The binder in this run covers a patch of a bacterial protein known as Growth inhibitor, a surface made up of several strands, a short stretch of helix and the loops beside them. The binder is a nanobody of 117 residues. No binding measurements enter this account; every structure and every effect is predicted.

Target sequence: MTKYKFGDIVLVIFPQTDGGLKKRPAMAVLDIGDDDIVLAPITTTPRKGKGDYKIKDWQMGGLLNESWLRLAKVTCIEKVDIEYSLGHISSFDKIKIVSIWKRLF

Starting nanobody sequence: QVQLQESGGGLVQPGGSLRLSCAASGSVSSIYAMGWYRQAPGKQRELVAAINIYGVTSYADSVKGRFTISRDNAKNTVYLQMNSLKPEDTAVYYCTALVTINLELYWGQGTQVTVSS

Folding the sequences together gives this model.
């Protein structure tokens, strides 16, 4: 299994029993090298809540549109549900994201 | 729709090199990213390398430093240069393309890479 670094942006599949698939971008938060990964979801819906961050360099990070990272909504998923690697956050966004993350505690 | 044609697979000794190619045709303006999956017998498929329209690349840890993905935008073709091949790299390699509109992933038919030891 691939080991993802903090800030890697990936496309995650949520398989649906009705035959549909829901695909969403997410940022890797923690990967200890096993079969699971902690991700923070990314959305194109503007968000202003605690732990939400408007990604400055979304295009350099491999996203198609302006996007918001939801650091308070992290979830653990199986790595097999990662379909594709899209990119990585910029150094500028990383500084901001780490700052926000630390303030949540 | 997008069609993907792979070439360049084969049999190689450990430590050898191969270059895979994948040409995309059809609705190529909708392609957001291209890349390579591989699947060994009895194993789950894994994403090996990808390159998006901005030139951003990503690699599986197992191939970093040995494999290089590149893209010729004029030909809508991606390449996977595979150096220092190991028996563990033996697999069917599938070209893939991610399309912007629906995030649909298109697959080639696959090309066999065999690294004998």
């Amino acid at each position: 299994m691939t080991k993802y670094k903090f800030g890697d942006i990936v496309l995650v599949i949520f398989p649906q029993t009705d035959g549909g698939l829901k695909k969403r971008p997410a940022m890797a938060v923690l990967d200890i090298g096993d079969d699971d990964i902690v991700l923070a979801p990314i959305t194109t819906t503007p968000r202003k809540g605690k732990g939400d961050y408007k990604i400055k360099d979304w295009q350099m990070g491999g996203l198609l549109n302006e996007s918001w990272l939801r650091l308070a909504k992290v979830t653990c998923i199986e790595k097999v549900d990662i379909e594709y690697s899209l990119g990585h956050i910029s150094s500028f966004d990383k500084i901001k994201i780490v700052s926000i993350w630390k303030r949540l505690f | 729709q997008v069609q993907l044609q792979e070439s360049g697979g084969g049999l190689v000794q450990p430590g050898g090199s191969l270059r895979l190619s994948c040409a995309a045709s059809g609705s190529v303006s909708s392609i957001y990213a291209m890349g390579w999956y591989r699947q060994a017998p009895g194993k789950q498929r894994e994403l090996v390398a990808a390159i998006n329209i901005y030139g951003v690349t990503s690699y599986a840890d197992s191939v970093k430093g040995r494999f290089t993905i590149s893209r010729d935008n004029a030909k809508n073709t991606v390449y996977l240069q595979m150096n220092s091949l190991k028996p563990e790299d033996t697999a069917v390699y599938y070209c893939t393309a991610l399309v912007t509109i629906n995030l649909e992933l298109y697959w080639g038919q696959g090309t066999q890479v065999t690294v004998s030891s």

Residues are numbered sequentially along each chain, without an antibody numbering scheme. In the starting model, the target strand from Glu83 to His88 lies against the nanobody's framework and its binding loops, CDR1, CDR2 and CDR3, with the target's Tyr84 surrounded by nanobody residues. CDR1 and CDR2 also reach the target's Gln59 to Leu64 segment, CDR3 meets its Leu11 and Lys23, and the framework touches its Lys3.

A script chooses the mutations, all in the nanobody. Each trial is built on and compared with the best design so far, called the reference, which is initially the starting sequence.

Trial 1 combines Ala33→Gly in CDR1 with Tyr59→Phe in CDR2. Ala33 rests against the target's Tyr84, while Tyr59 has no lasting contact with the target. In this variant, predicted recognition of the target is far poorer than in the reference, and no reliable bound arrangement emerges. Glycine removes a methyl group from beside Tyr84 and loosens the backbone, which may matter, but the loss of the Tyr59 hydroxyl could also contribute.

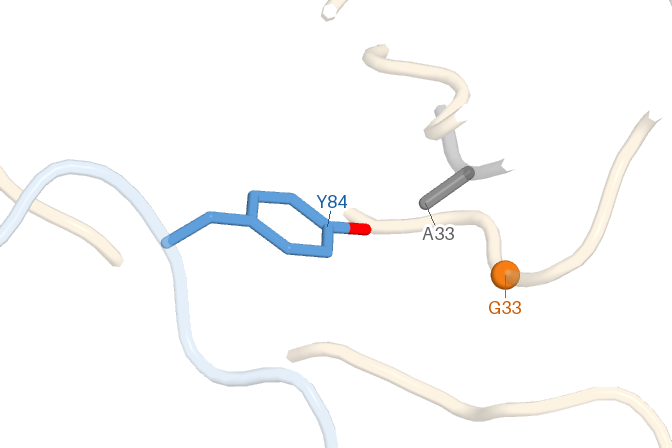
Ala33→Gly beside the target's Tyr84, with the old side chain in gray, the new one in orange and target residues in blue. In every panel, a dashed line is a polar contact in that particular model; only those that persist from model to model count as bonds in the text.

Trial 2 makes Gly35→Arg in CDR1, where the glycine backbone hydrogen-bonds to the target's Tyr84. Computed affinity following this mutation turns out much lower, with no dependable model of the complex. Glycine has no side chain, and it probably leaves room for Tyr84 that a long, charged arginine would fill.

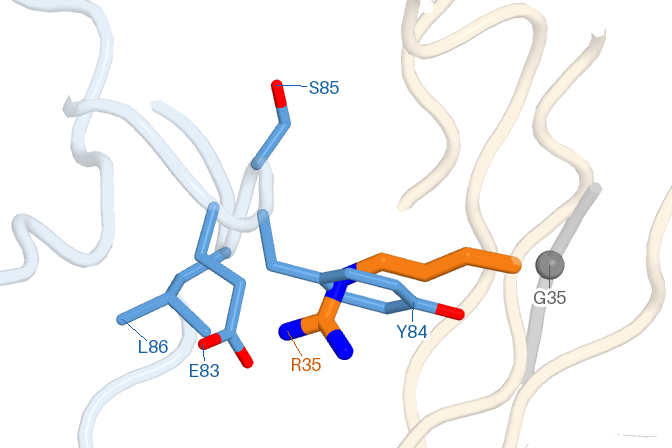
Gly35→Arg, overlaid on the reference pose, near the target's Glu83 to Leu86.

Trial 3 pairs Ser58→Phe in CDR2 with Leu98→Asp in CDR3. Ser58 only grazes the target's Ser85, whereas Leu98 sits against its Leu11 and Tyr84. In terms of predicted binding, the pair is a large step backward, and the nanobody's placement becomes uncertain. Burying a carboxylate among nonpolar groups is costly, so Asp98 is a plausible cause, although neither mutation is tested alone.

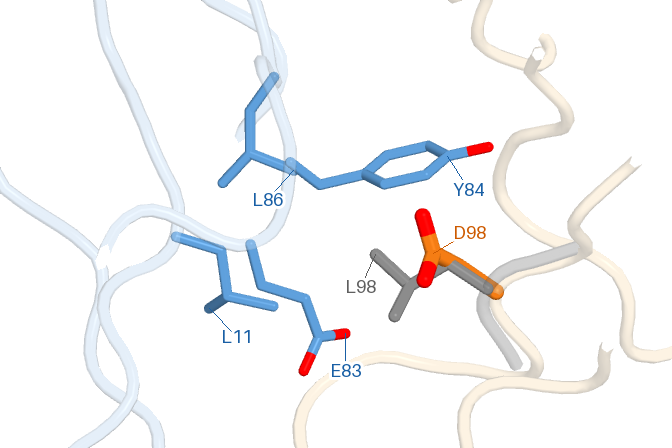
Leu98→Asp, overlaid on the reference pose, with the target's Leu11, Glu83, Tyr84 and Leu86.

Trial 4 introduces Met34→Phe in CDR1, at a residue that has only glancing contact with the target's Tyr84. Modelled recognition is far poorer than in the reference, and no convincing complex forms. So faint a contact does not explain the result. This position usually points into a nanobody's core, where a rigid ring might displace the neighbors that do meet Tyr84.

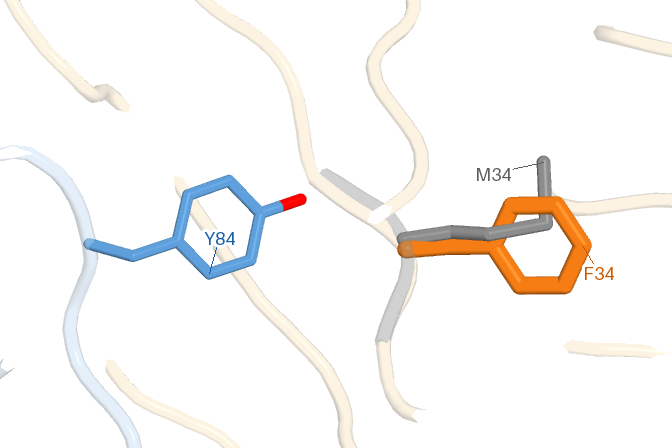
Met34→Phe with the target's Tyr84.

Trial 5 brings together Tyr32→Asn in CDR1 and Val99→Glu in CDR3. Tyr32 hydrogen-bonds to the backbone of the target's Gly62 and lies against Gly62, Leu64 and Leu86; Val99 makes no persistent contact. Predicted affinity turns out essentially unchanged, so the reference stays. Asn32 merely brushes Gly62 and Leu86, Glu99 stays clear of the target, and the nanobody's Ala50 leaves Tyr84. CDR2 may compensate: Asn52 gains a hydrogen bond to the target's Met60 backbone, Tyr54 touches Met60, and Val56 reaches His88.

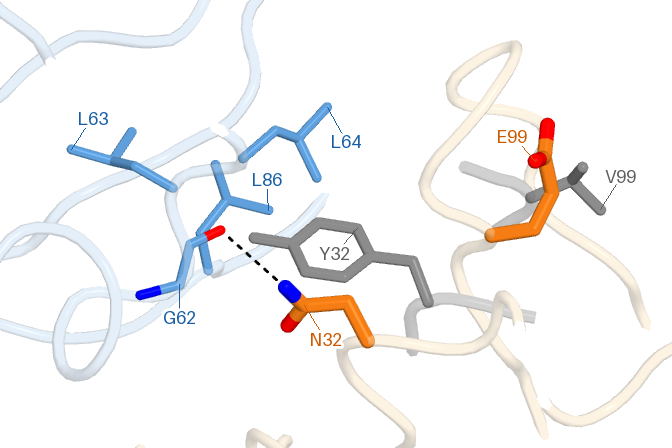
Tyr32→Asn and Val99→Glu, with the target's Gly62, Leu63, Leu64 and Leu86.

Trial 6 joins Met34→Phe to Leu98→Met, altering both the residue that skims the target's Tyr84 and the leucine that contacts its Leu11 and Tyr84. For computed binding, this is a major step backward, with no trustworthy pose. Phe34 has a similar effect by itself, so the trial says little about methionine at position 98.

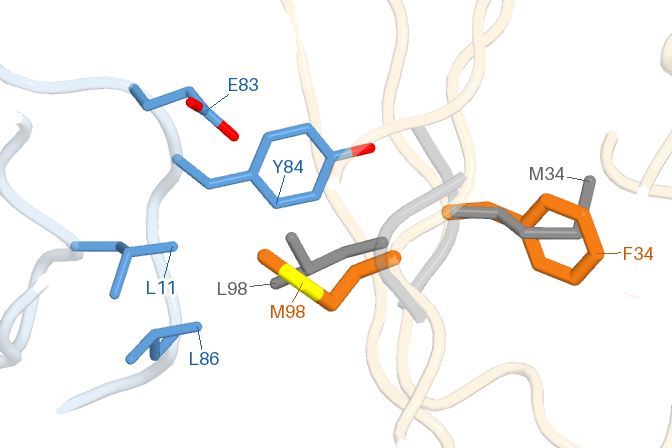
Leu98→Met and Met34→Phe, overlaid on the reference pose, near the target's Leu11, Glu83, Tyr84 and Leu86.

Trial 7 combines Tyr54→Arg in CDR2 with Leu105→Glu in CDR3. Tyr54 leans on the target's Gln59, and Leu105 on its Glu83 and Tyr84. The variant is predicted to recognize the target far less well than the reference does, and its position is unresolved. Glu105 would put a negative charge beside Glu83 and remove nonpolar cover from Tyr84, though replacing the ring at position 54 may hurt too.

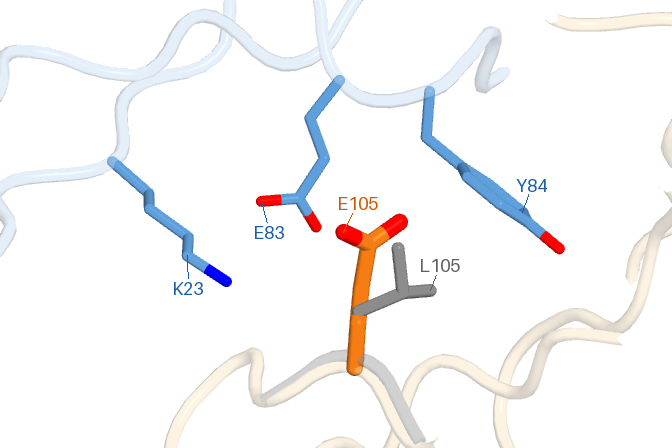
Leu105→Glu, overlaid on the reference pose, with the target's Lys23, Glu83 and Tyr84.

Trial 8 makes Ser58→Asn alone, at the serine that lightly touches the target's Ser85. Expected affinity turns out lower. Asn58 contacts the target's Gly87, and the nanobody gains a hydrogen bond from Tyr32 to the Leu63 backbone, a Val56 contact with Met60 and a salt bridge from Asp61 to Lys5. However, Tyr32 leaves Leu86, and both the Ala33 contact and the Gly35 hydrogen bond with Tyr84 disappear. The peripheral gains apparently do not repay a looser hold on Tyr84.

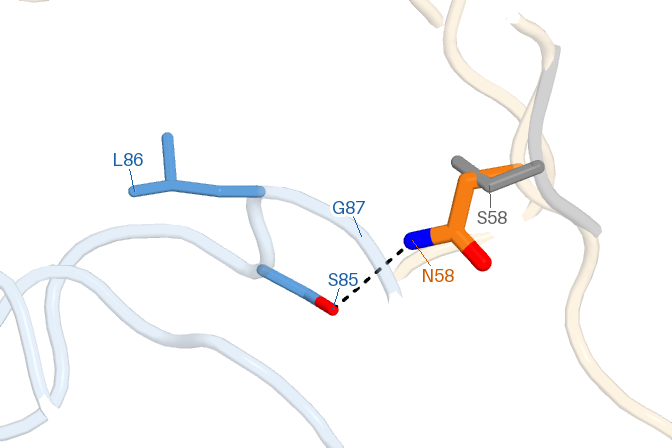
Ser58→Asn near the target's Ser85, Leu86 and Gly87, with the earlier binder overlaid on the new pose.

Trial 9 pairs Met34→Leu with Leu105→Phe. The methionine hardly meets the target's Tyr84, while the leucine lies on Glu83 and Tyr84. In predicted binding, the pair falls far behind the reference and yields no credible complex. Both replacements remain hydrophobic, which suggests that shape matters at one or both sites.

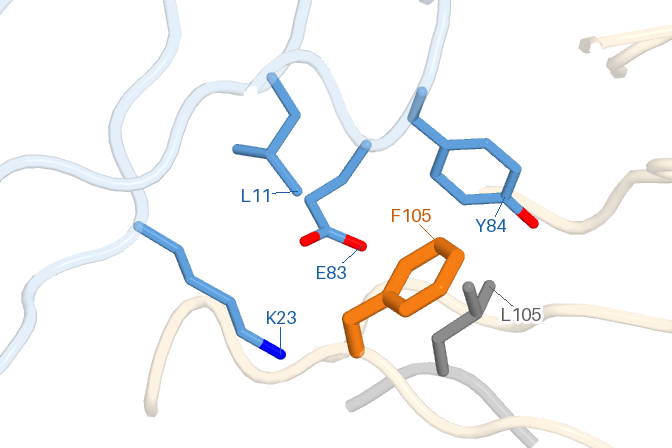
Leu105→Phe with the target's Leu11, Lys23, Glu83 and Tyr84.

Trial 10 tries Ser58→Leu, again replacing the marginal contact with the target's Ser85. Modelled recognition is about equal to that of the reference, which is kept. Leu58 settles against the target's Ser85 and Gly87, and the nanobody's Tyr37 moves its hydrogen bond from the Glu83 backbone to that of Ser85. As with asparagine, Tyr32 bonds to Leu63 and leaves Leu86, Val56 meets Met60, and Ala33 loses Tyr84. This time the Gly35 hydrogen bond survives, which may help the gains and losses balance.

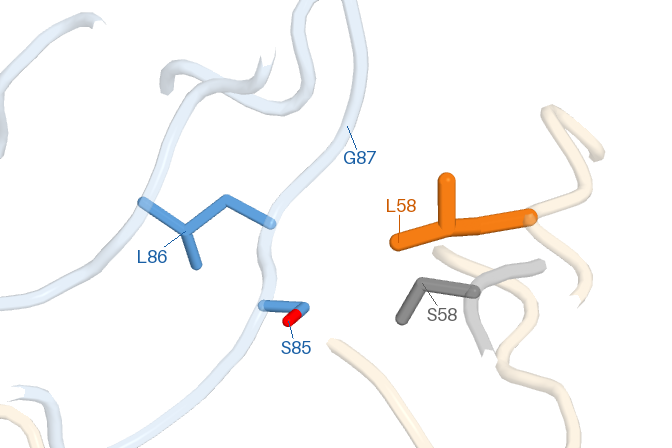
Ser58→Leu beside the target's Ser85, Leu86 and Gly87.

Trial 11 makes Ser58→Gly, removing the small side chain next to the target's Ser85. Computed affinity turns out much lower, and the nanobody finds no well-defined placement. The lost contact seems too slight to account for this; glycine may instead destabilize the nanobody strand that carries it.

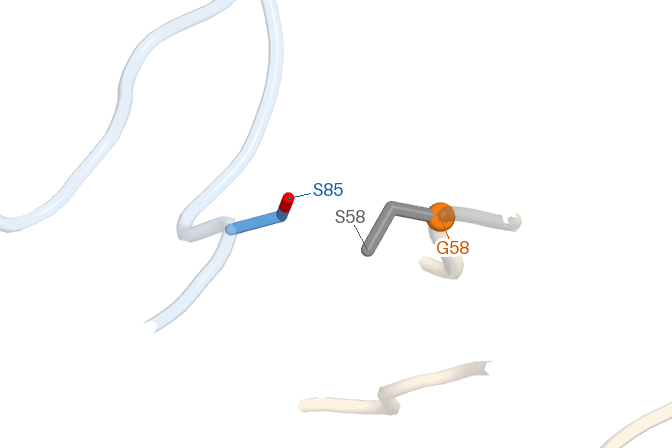
Ser58→Gly, overlaid on the reference pose, with the target's Ser85.

Trial 12 combines Thr96→Tyr and Leu105→Phe, both in CDR3. Thr96 nestles against the target's Tyr84 and hydrogen-bonds to it through both backbone and side chain, while Leu105 touches Glu83 and Tyr84. In terms of expected binding, this is a large step backward, without a reliable pose. The added rings probably crowd Tyr84, and tyrosine could hardly put its hydroxyl where threonine does, but the effects cannot be separated.

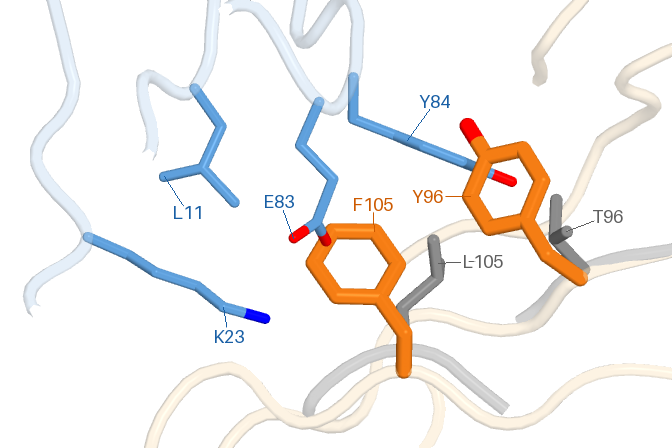
Leu105→Phe and Thr96→Tyr, overlaid on the reference pose, near the target's Leu11, Lys23, Glu83 and Tyr84.

Trial 13 makes Gly35→Leu and Leu98→Pro, changing the glycine that hydrogen-bonds to the target's Tyr84 and the leucine that lies on its Leu11 and Tyr84. Predicted recognition is far poorer than in the reference, and the bound arrangement is uncertain. Leucine, like arginine, may be too large for position 35, while proline could distort the CDR3 backbone.

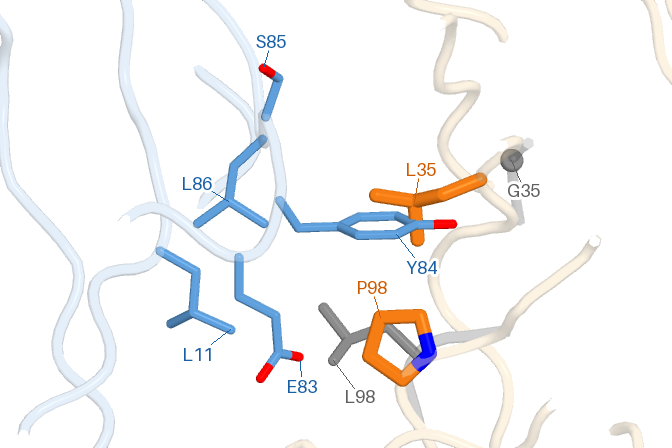
Leu98→Pro and Gly35→Leu, overlaid on the reference pose, with the target's Leu11 and Glu83 to Leu86.

Trial 14 pairs Tyr54→Trp with Ser58→Trp in CDR2, where the tyrosine rests on the target's Gln59 and the serine grazes its Ser85. Modelled affinity turns out much higher, and this variant becomes the reference. Trp54 spreads across the target's Gln59, Gly62, Leu63 and Leu64, while Trp58 lies on Ser85 and extends to Thr2 and Tyr4. The broad indole rings likely bury surface that the smaller residues leave exposed, without disturbing Tyr84. Neither tryptophan is tested alone, so the credit belongs to the pair.

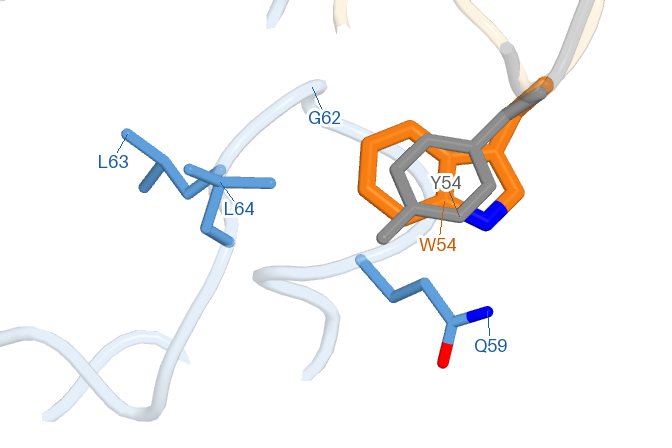
Tyr54→Trp with the target's Gln59, Gly62, Leu63 and Leu64.

Trial 15 adds Tyr32→Ile in CDR1 and Thr100→Gly in CDR3 to the tryptophan design. Tyr32 hydrogen-bonds to the target's Gly62 backbone and contacts Gly62, Leu64 and Leu86; Thr100 also touches Leu64. In predicted binding, the pair improves on the reference and is carried forward. Ile32 keeps only the Leu64 contact, which Gly100 scarcely makes. In CDR2, Asn52 gains a hydrogen bond to the Met60 backbone, Trp54 shifts from Gly62 to Met60, and Val56 meets Gly87. The nanobody's Ala50 leaves Tyr84, and its Lys64 is no longer close to the like charge of the target's Lys5. A smaller residue 32 may let CDR2 approach Met60, as also seen with Asn32, though Gly100 could share in the gain.

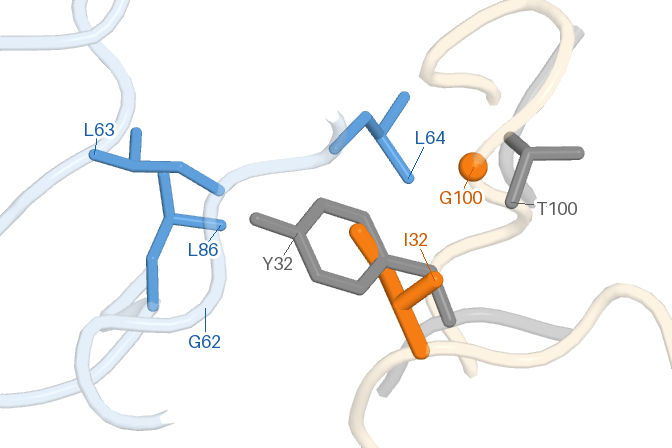
Tyr32→Ile and Thr100→Gly near the target's Gly62, Leu63, Leu64 and Leu86.

Trial 16 combines Asn52→Asp in CDR2 with Leu105→Phe. Asn52 now hydrogen-bonds to the backbone of the target's Met60 and Leu86, and Leu105 lies against Glu83 and Tyr84. Computed recognition is far poorer than in the reference, with no convincing complex. Aspartate lacks asparagine's amide donor and could repel backbone carbonyls. Yet every variant containing Phe105 has fared similarly, so either mutation could be responsible.

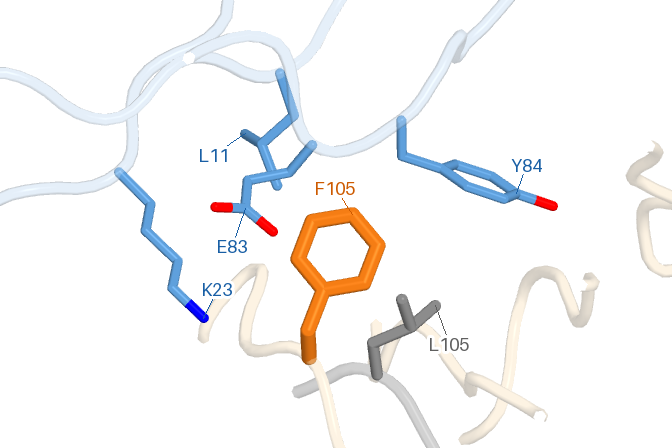
Leu105→Phe among the target's Leu11, Lys23, Glu83 and Tyr84.

Trial 17 makes Leu103→Tyr in CDR3. The leucine contacts the target's Leu11 and Lys23, and its backbone hydrogen-bonds to Lys23. Predicted affinity turns out higher, and the mutation is kept. Tyr103 preserves these interactions and also reaches the target's Leu64, which the nanobody's Ile101 now touches as well. The longer, flat side chain appears to link neighboring nonpolar patches.

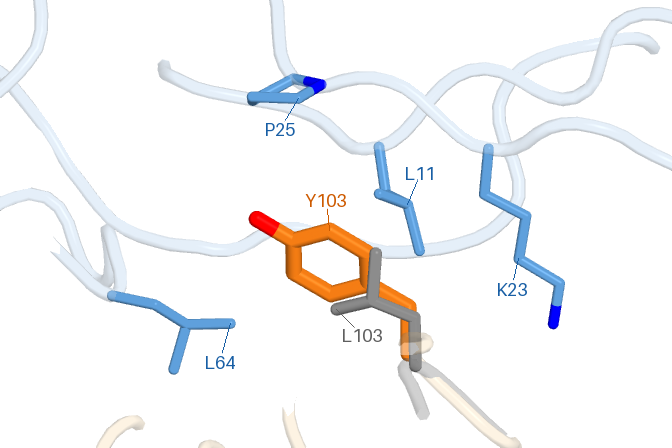
Leu103→Tyr with the target's Leu11, Lys23, Pro25 and Leu64.

The best design overall carries Tyr32→Ile, Tyr54→Trp, Ser58→Trp, Thr100→Gly and Leu103→Tyr. It is predicted to bind far better than the starting nanobody, and its interface is modelled with confidence.

Final nanobody sequence: QVQLQESGGGLVQPGGSLRLSCAASGSVSSIIAMGWYRQAPGKQRELVAAINIWGVTWYADSVKGRFTISRDNAKNTVYLQMNSLKPEDTAVYYCTALVGINYELYWGQGTQVTVSS

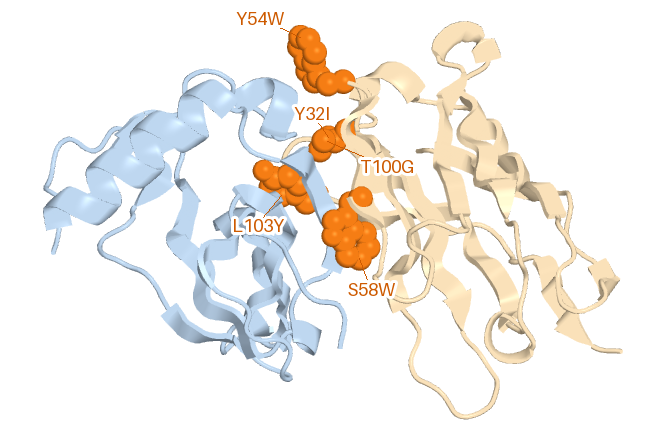
The whole final complex, with the target in pale blue, the binder in pale orange and the side chains that differ from the start as orange spheres.

The predictions favor a binder that keeps a close fit around the target's Tyr84. In this nanobody, that means small Ala33 and Gly35, hydrogen-bonding Thr96, and nonpolar cover from Tyr37, Leu47, Leu98 and Leu105, with Met34 left intact. Tyr37 and Asn52 also supply neutral hydrogen-bonding partners for the target's backbone at Glu83, Met60 and Leu86.

Farther out, the models favor large aromatic side chains: Trp54 on the target's Gln59 and Met60 together with Trp58 on its Thr2, Tyr4 and Ser85, and Tyr103 across its Leu11, Lys23 and Leu64. Compact, nonpolar Ile32, introduced alongside Gly100, suits the spot beside Leu64.

The clearest things to avoid, on these predictions, are arginine at nanobody position 35, phenylalanine at 34, and glycine or asparagine at 58. Acidic residues at 52, 98 or 105 and extra bulk at 96 or 105 are also suspect, although each appears only in combination with another mutation.